Designing a minibinder against a thioesterase domain-containing protein

How can a helical binder cover a surface that is partly greasy, partly polar and positively charged in places? That is the problem posed by this site on a thioesterase domain-containing protein from Alphaproteobacteria. Its strands and a short loop display hydrophobic side chains among hydroxyl groups, lysine and arginines. Burying nonpolar surface generally helps proteins associate, but any polar group stripped of water along the way needs a new partner.

Target sequence: MTGDARADQIAALAARDLPDDPPAGFRPIAPRIGFHLMMAQFYGRVEDCGLVVAFRCSPRHMNNHGTCHGGMLAGFADFAAYSVRLAADLPETSIPTASLSMEYLRPVRLGDWVEARTELTKRGRTLLFSRTTVSVGATAVFTASGIFVQATHDPQGLEVLSGVLGKG

Starting binder, 77 residues: MSEEEKESRKTTKDILEDIKEILAEFKEKGGKNLSETEKFVLRQILRFVDALEKYGFKELKEIYEDQKKIAKELLSS

Structure prediction before any mutation:
């Protein structure tokens, strides 16, 4: 399929105005303002592995080739810092990003439900190390590794996650 | 030196002290006894400290060099 034909196909699908339609158990994560609010409606579900975060790939996430923009995936990997907070039992602590590295393994396509699962791989006194796997269904499409720094009190962190954690 | 620059340098020193403690922990275990996850963390440390050596506060250069040396030695075990 040529690039032009693919772009037309994507435009036709986007014109259907499909909803996010999150799988069972995913609840909205409601940032009040800022960059994450501009990126997507994010969702979360607490599993045995910790907080899983997710979004539905939509037309605004597309690059010129009709797959999810790499910058969107990088921002999504940074958004997974909320999973790092919960894994470290620091829901009310801001954890600014010191390092974020990614590997783009497979394309993410329009309509895909994209899930990120994060492991806290090492905890220092102030540093938090992580590895995040991003998948569509059973297929890993993207990975990231992060270093975060415990910083200041952020009580609004619990409000952002309230729908997922059952708090108001 | 401005207050903002003093705070940034203090933050960098705190990060490097934490890295020093992590590296000491790994050194006590011995490089051959580190898990694959721990080796992955060492590679993250090496990449981050390498960037600090090239672009960070130059007066901390000896710390960067020492930590890179330790991380490389642990990974080569």
């Amino acid at each position: 399929m040529t690039g032009d034909a693919r772009a037309d196909q994507i435009a036709a699908l986007a014109a259907r105005d499909l909803p996010d339609d999150p799988p069972a158990g995913f609840r909205p994560i409601a940032p009040r303002i800022g960059f994450h609010l501009m990126m997507a409606q994010f969702y979360g579900r607490v599993e045995d592995c910790g907080l899983v975060v997710a979004f539905r790939c939509s037309p605004r996430h597309m690059n010129n080739h009709g797959t999810c923009h790499g910058g969107m995936l990088a921002g999504f990997a940074d958004f997974a810092a909320y999973s790092v907070r919960l894994a470290a039992d620091l829901p009310e602590t801001s954890i600014p990003t010191a390092s974020l590295s990614m590997e783009y393994l497979r394309p993410v396509r329009l309509g895909d439900w994209v899930e990120a699962r994060t492991e806290l791989t090492k905890r220092g006194r102030t540093l938090l190390f992580s590895r995040t796997t991003v998948s569509v269904g059973a297929t890993a499409v993207f990975t990231a590794s992060g270093i975060f720094v415990q910083a200041t009190h952020d009580p609004q962190g619990l409000e952002v996650l309230s729908g997922v954690l059952g708090k108001g | 030196m401005s207050e903002e620059e003093k705070e940034s340098r203090k933050t960098t020193k705190d990060i490097l002290e934490d890295i020093k403690e992590i590296l000491a922990e790994f050194k006590e275990k011995g490089g051959k006894n580190l898990s694959e996850t721990e080796k992955f963390v060492l590679r993250q440390i090496l990449r981050f400290v390498d960037a600090l050596e090239k672009y960070g506060f130059k007066e901390l250069k000896e710390i960067y060099e020492d930590q890179k040396k330790i991380a490389k030695e642990l990974l080569s075990s």

All structures and effects on binding described here come from computation rather than measurement, so they may be mistaken.

The binder meets the site with two helices. Helix 1 lies along target residues Lys122, Leu127 and Phe129 and the loop from Gly124 to Thr126. Helix 2 crosses the strands around target residues Thr121, Phe129, Ser145 and Ile147. Each candidate makes one substitution in the running best, which at first is the starting binder.

Candidate 1. What does E17V do in helix 1, where the binder's Glu17 only grazes the target's Arg125? Prediction: Computed binding goes down, so Glu17 stays. Valine makes no lasting contact with the target. A plausible explanation is that a negative charge near Arg125 is useful even without a salt bridge, since charges attract over a distance.

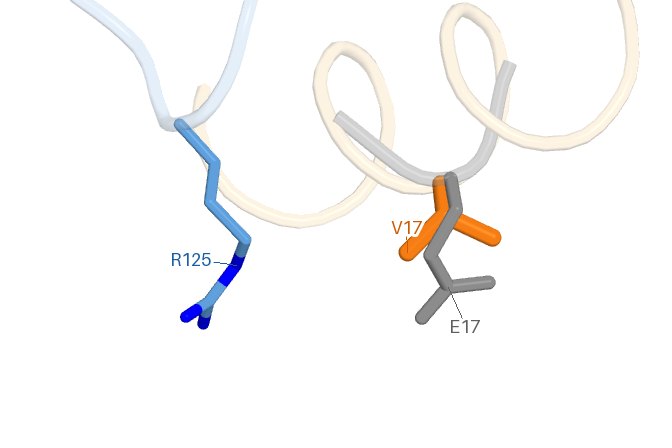
Close-up of E17V, with the old side chain in gray, the new one in orange and the target's Arg125 in blue. Throughout, dashed lines are the polar contacts of just the one model drawn; some don't hold up in repeat predictions, and the text doesn't count them.

Candidate 2. One turn along helix 1, the binder's Glu21 forms a salt bridge with the target's Arg125. What happens when E21D shortens this acid? Prediction: Affinity is expected to stay about the same, and the running best is unchanged. Aspartate forms the bridge too, probably because the long, flexible arginine can meet an acid of either length.

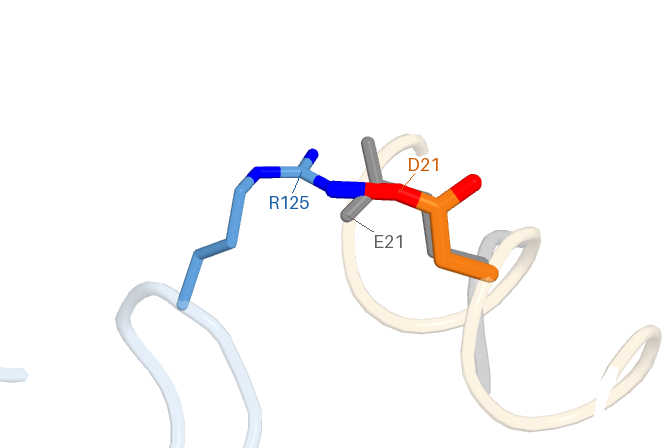
Close-up of E21D with the target's Arg125.

Candidate 3. The binder's Arg47, in helix 2, brushes against target residues Ser101 and Ser145. How does R47K, which offers a different positive group, compare? Prediction: The substitution is computed to be roughly neutral and is not kept. Lysine makes a hydrogen bond to Ser101, but that bond may be worth little more than the bonds to water it replaces.

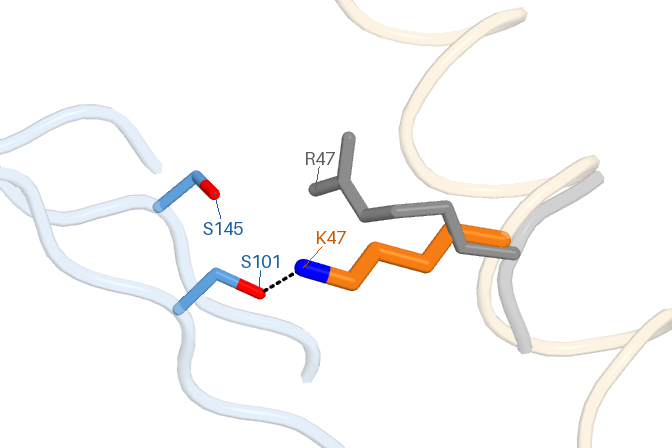
Close-up of R47K with target residues Ser101 and Ser145.

Candidate 4. Also in helix 2, the binder's Phe40 rests against the target's Arg131 and Ser145. What follows from F40H, which brings a smaller, polar ring? Prediction: This substitution is expected to enhance affinity, and the candidate becomes the running best. His40 still lies against Arg131 and now hydrogen bonds to Ser145. Histidine likely suits these polar neighbors because it keeps a flat face for contact while adding ring nitrogens that can pair with a hydroxyl.

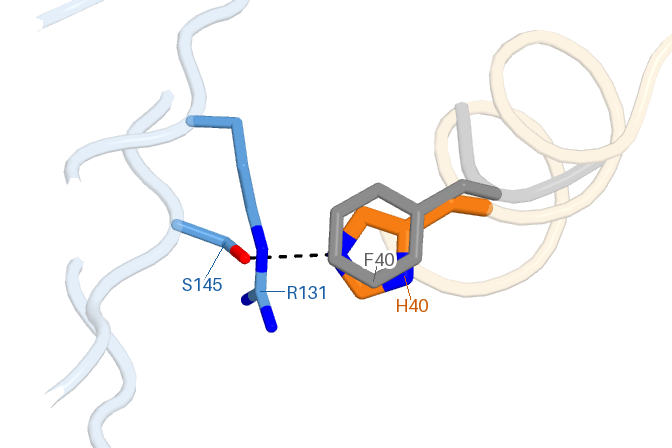
Close-up of F40H with target residues Arg131 and Ser145.

Candidate 5. The binder's Asp18, in helix 1, nestles against target residues Gly124, Arg125 and Leu127 and hydrogen bonds to the backbone of Arg125, Thr126 and Leu127. What is the effect of reversing its charge with D18R? Prediction: Computed binding goes down sharply, and Asp18 is retained. Arginine touches Arg125, Thr126 and Leu127, but the backbone bonds vanish and its positive charge sits close to that of Arg125. The binder's Ile19 also loses contact with Leu127. The likely lesson is that this loop's backbone NH groups need an acceptor, which a carboxylate supplies and arginine's side chain cannot.

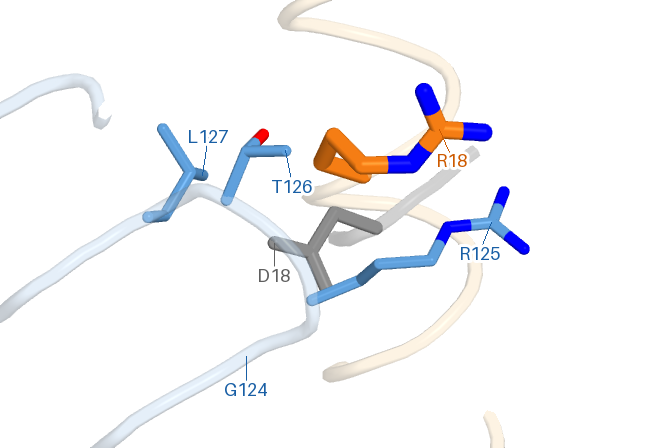
Close-up of D18R with target residues Gly124, Arg125, Thr126 and Leu127.

Candidate 6. What about E17D, which puts a shorter acid where the binder's Glu17 lightly meets the target's Arg125? Prediction: Computed binding hardly moves, and Glu17 remains. Aspartate keeps the same glancing contact. Since aspartate is tolerated and valine is not, although both form helices less readily than glutamate, charge seems to matter more here than side-chain length or helix preference.

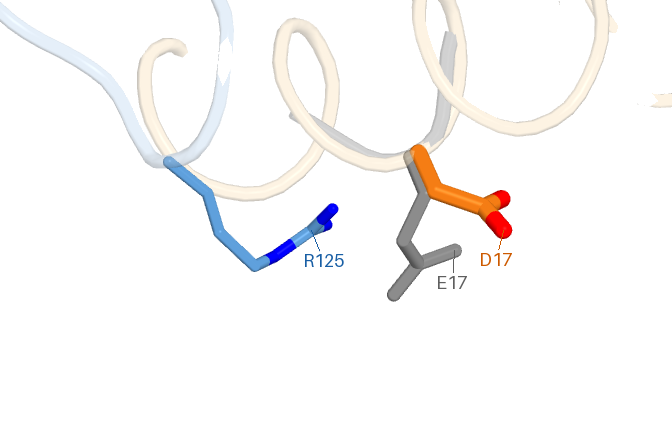
Close-up of E17D with the target's Arg125.

Candidate 7. From helix 2, the binder's Gln44 lies across target residues Phe129, Ser145 and Ile147 and hydrogen bonds to the backbone of Gly146. How does the hydrophobic substitution Q44I fare? Prediction: It is expected to reduce affinity greatly, so the running best keeps Gln44. Isoleucine touches Phe129, Ser145 and Ile147 as well, but has no group that can bond to Gly146. This suggests that the backbone bond is central to glutamine's role, and that isoleucine may cover a polar group while leaving it unpaired.

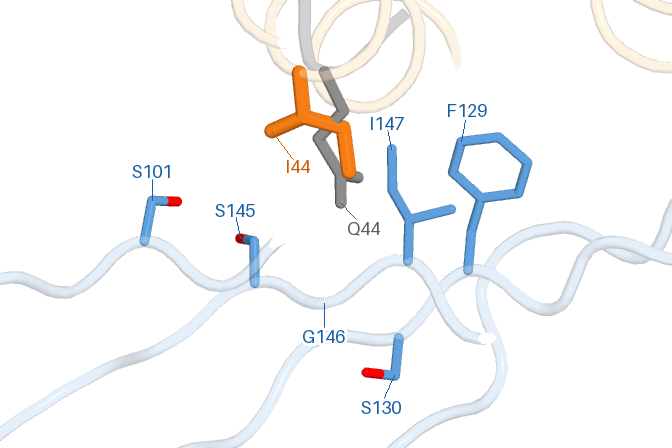
Close-up of Q44I with target residues including Phe129, Ser145, Gly146 and Ile147.

Candidate 8. The binder's Asp18 sits against the target's Gly124 and bonds to the backbone from Arg125 to Leu127. What if D18E keeps the charge and extends the reach? Prediction: The change is computed to be unfavorable and is dropped. Glutamate keeps the backbone bonds, hydrogen bonds to Thr126 and adds a salt bridge with Arg125, though it no longer touches Gly124. These contacts alone do not explain the result. Perhaps the longer chain fits the loop only with strain, or gives up more freedom when held in place.

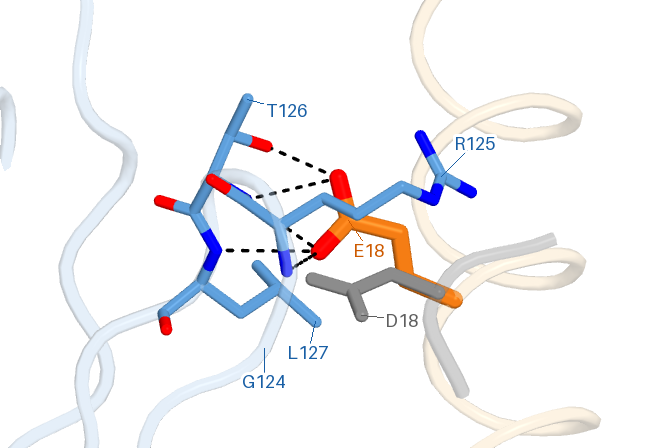
Close-up of D18E with target residues Gly124, Arg125, Thr126 and Leu127.

Candidate 9. The binder's Ser8, early in helix 1, has no persistent contact with the target. Does removing its hydroxyl with S8A matter? Prediction: Computed binding goes up, and S8A joins F40H in the running best. Ala8 has no persistent contact either, so the interface offers no direct explanation. Alanine favors helices more than serine does, and it may steady the helix that carries the binder's Asp18.

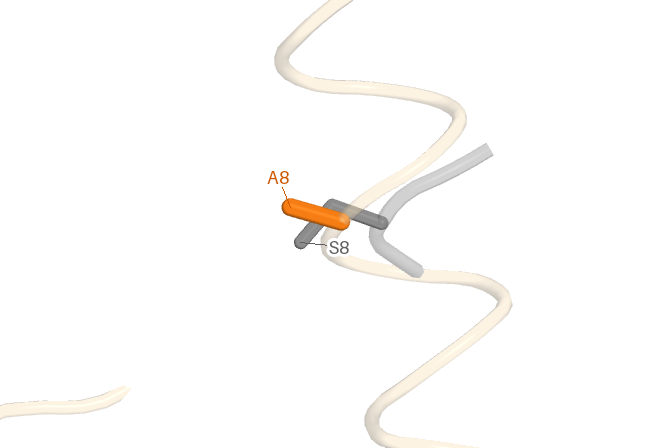
Close-up of S8A, with no target residue near enough to be drawn.

Candidate 10. What comes of S35T, which adds a methyl group to Ser35, a binder loop residue that does not steadily engage the target? Prediction: No appreciable change in affinity is expected, and Ser35 stays. Threonine likewise finds no target partner, and the loop appears to accept either small hydroxyl side chain.

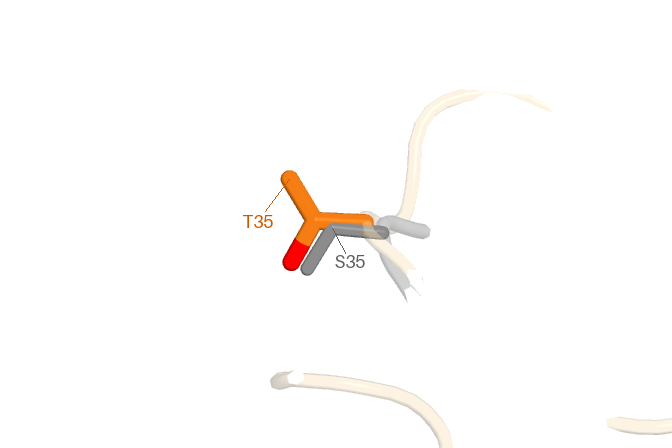
Close-up of S35T, with no target residue in drawing range.

Candidate 11. The binder's Phe26, in helix 1, leans on the target's Lys122. Does adding a hydroxyl to the ring through F26Y alter anything? Prediction: Computed binding holds about level, leaving the running best as it is. Tyrosine meets Lys122 too and gains no new partner, so the ring common to both residues probably does the work.

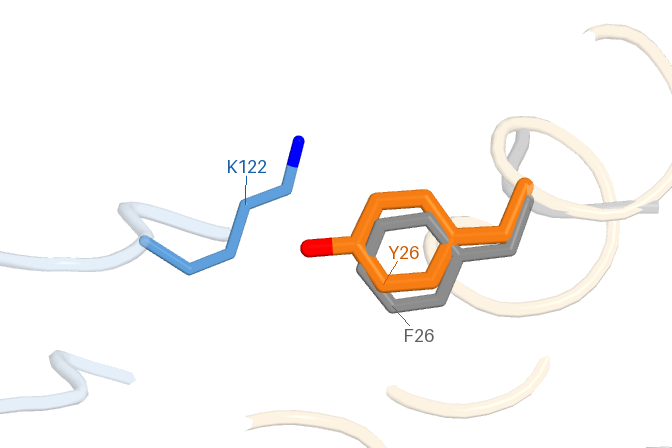
Close-up of F26Y with the target's Lys122.

Candidate 12. In helix 2, the binder's Glu53 lacks any stable contact with the target. What happens when E53Y exchanges the acid for an aromatic ring? Prediction: The exchange is expected to reduce affinity and is not carried forward. Tyrosine makes no stable contact either, so contacts cannot account for the loss. Glutamate might support the binder's own helix, or add to a general attraction toward this positively charged site.

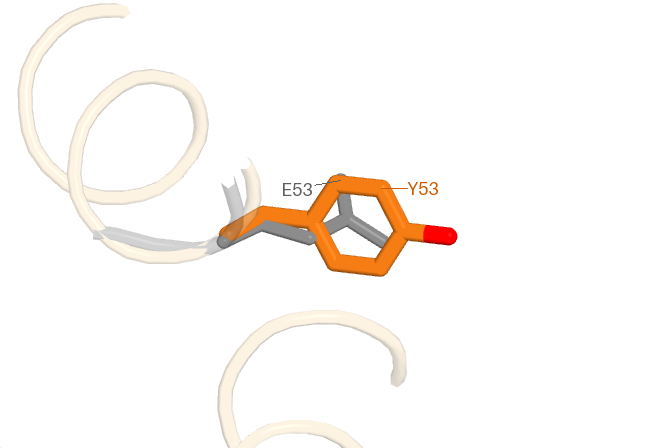
Close-up of E53Y, with no target residue close enough to show.

Candidate 13. How does K39R play out in helix 2, where the binder's Lys39 has no regular partner on the target? Prediction: The effect is computed to be about neutral, and Lys39 is kept. Arginine picks up no lasting contact and preserves the charge, so the target presumably sees much the same binder.

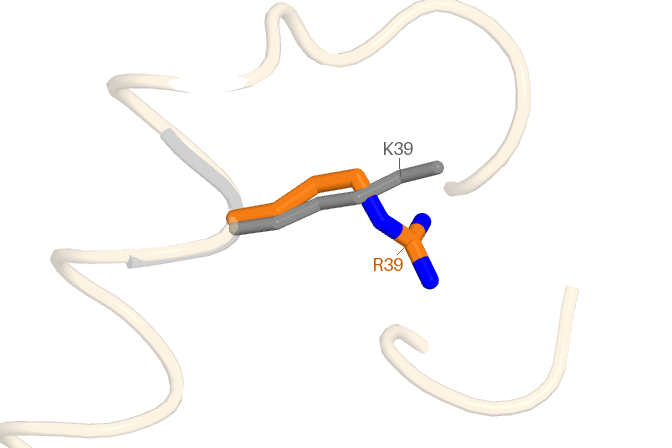
Close-up of K39R, with no target residue near enough to appear.

Candidate 14. The binder's Ile22, in helix 1, fits against target residues Lys122, Gly124 and Phe129. What does trimming one carbon with I22V do? Prediction: Computed binding goes down, and Ile22 holds its place. Valine still reaches Lys122 but loses Gly124 and Phe129. Isoleucine's extra length apparently fills space between the helix and the target that valine leaves open.

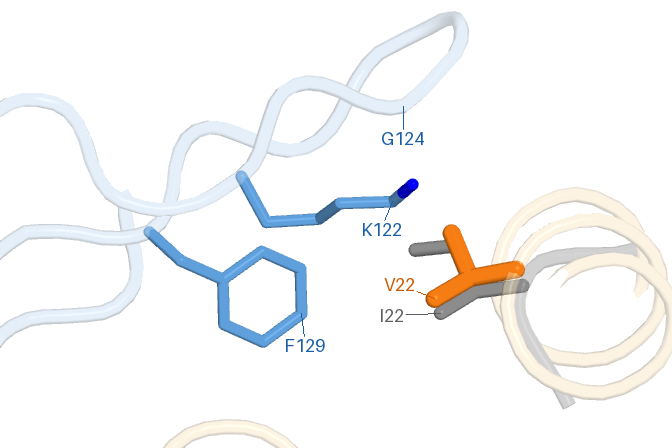
Close-up of I22V with target residues Lys122, Gly124 and Phe129.

Candidate 15. In helix 2, the binder's Val41 is tucked against target residues Thr121, Lys122 and Phe129. What results from V41T, which keeps a similar shape but trades a methyl for a hydroxyl? Prediction: The substitution is computed to be unfavorable, so Val41 remains. Threonine stays beside Lys122 and Phe129, loses Thr121 and makes no hydrogen bond to the target. The likely cost is a looser fit together with a partly buried hydroxyl.

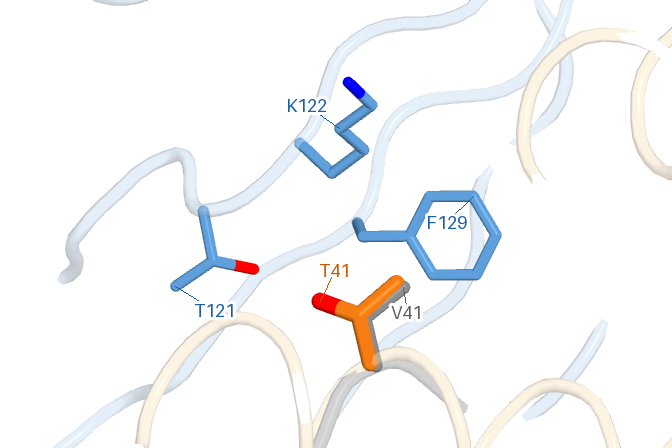
Close-up of V41T with target residues Thr121, Lys122 and Phe129.

The best design overall is S8A+F40H. Together these substitutions are expected to enhance affinity greatly over the starting binder, and the interface is modelled with confidence.

Final sequence: MSEEEKEARKTTKDILEDIKEILAEFKEKGGKNLSETEKHVLRQILRFVDALEKYGFKELKEIYEDQKKIAKELLSS

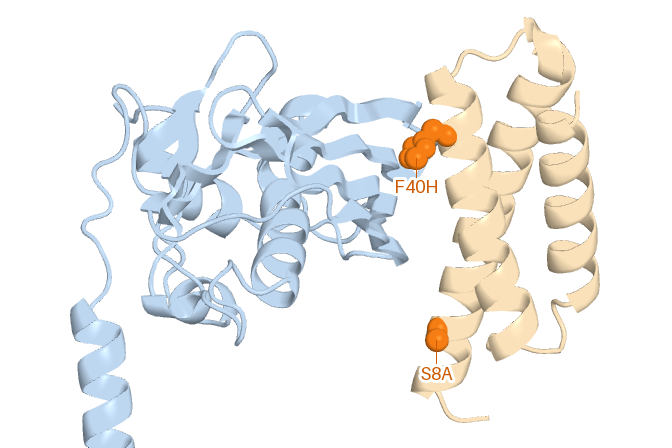
The whole final complex, with the target in pale blue, the binder in pale orange and the side chains that differ from the start as orange spheres.

What, then, does this target want from a binder? Above all, the predictions favor side chains that pair with its backbone: the short acid Asp18 at the target's Arg125 to Leu127 stretch, and the amide of Gln44 at the target's Gly146. They also favor a polar ring at binder position 40, where histidine touches the target's Arg131 and bonds to its Ser145.

Around the target's Phe129, the predictions favor close nonpolar contact from the binder's Ile22 and Val41. Binder residues Ile15, Ile19, Ile45 and Phe48 extend that surface over the target's Leu127, Phe129, Ile147 and Val149, though no candidate varies them. At binder position 26, phenylalanine and tyrosine serve about equally. Either acid suits binder positions 17 and 21 near the target's Arg125, and the binder's untested Glu25 pairs with the target's Lys122. Away from the interface, alanine is preferred to serine at position 8, and glutamate to tyrosine at position 53.

The predictions argue against a positive charge or a longer acid at binder position 18, a nonpolar replacement such as isoleucine at 44 or valine at 17, a shorter side chain at 22, and a hydroxyl at 41.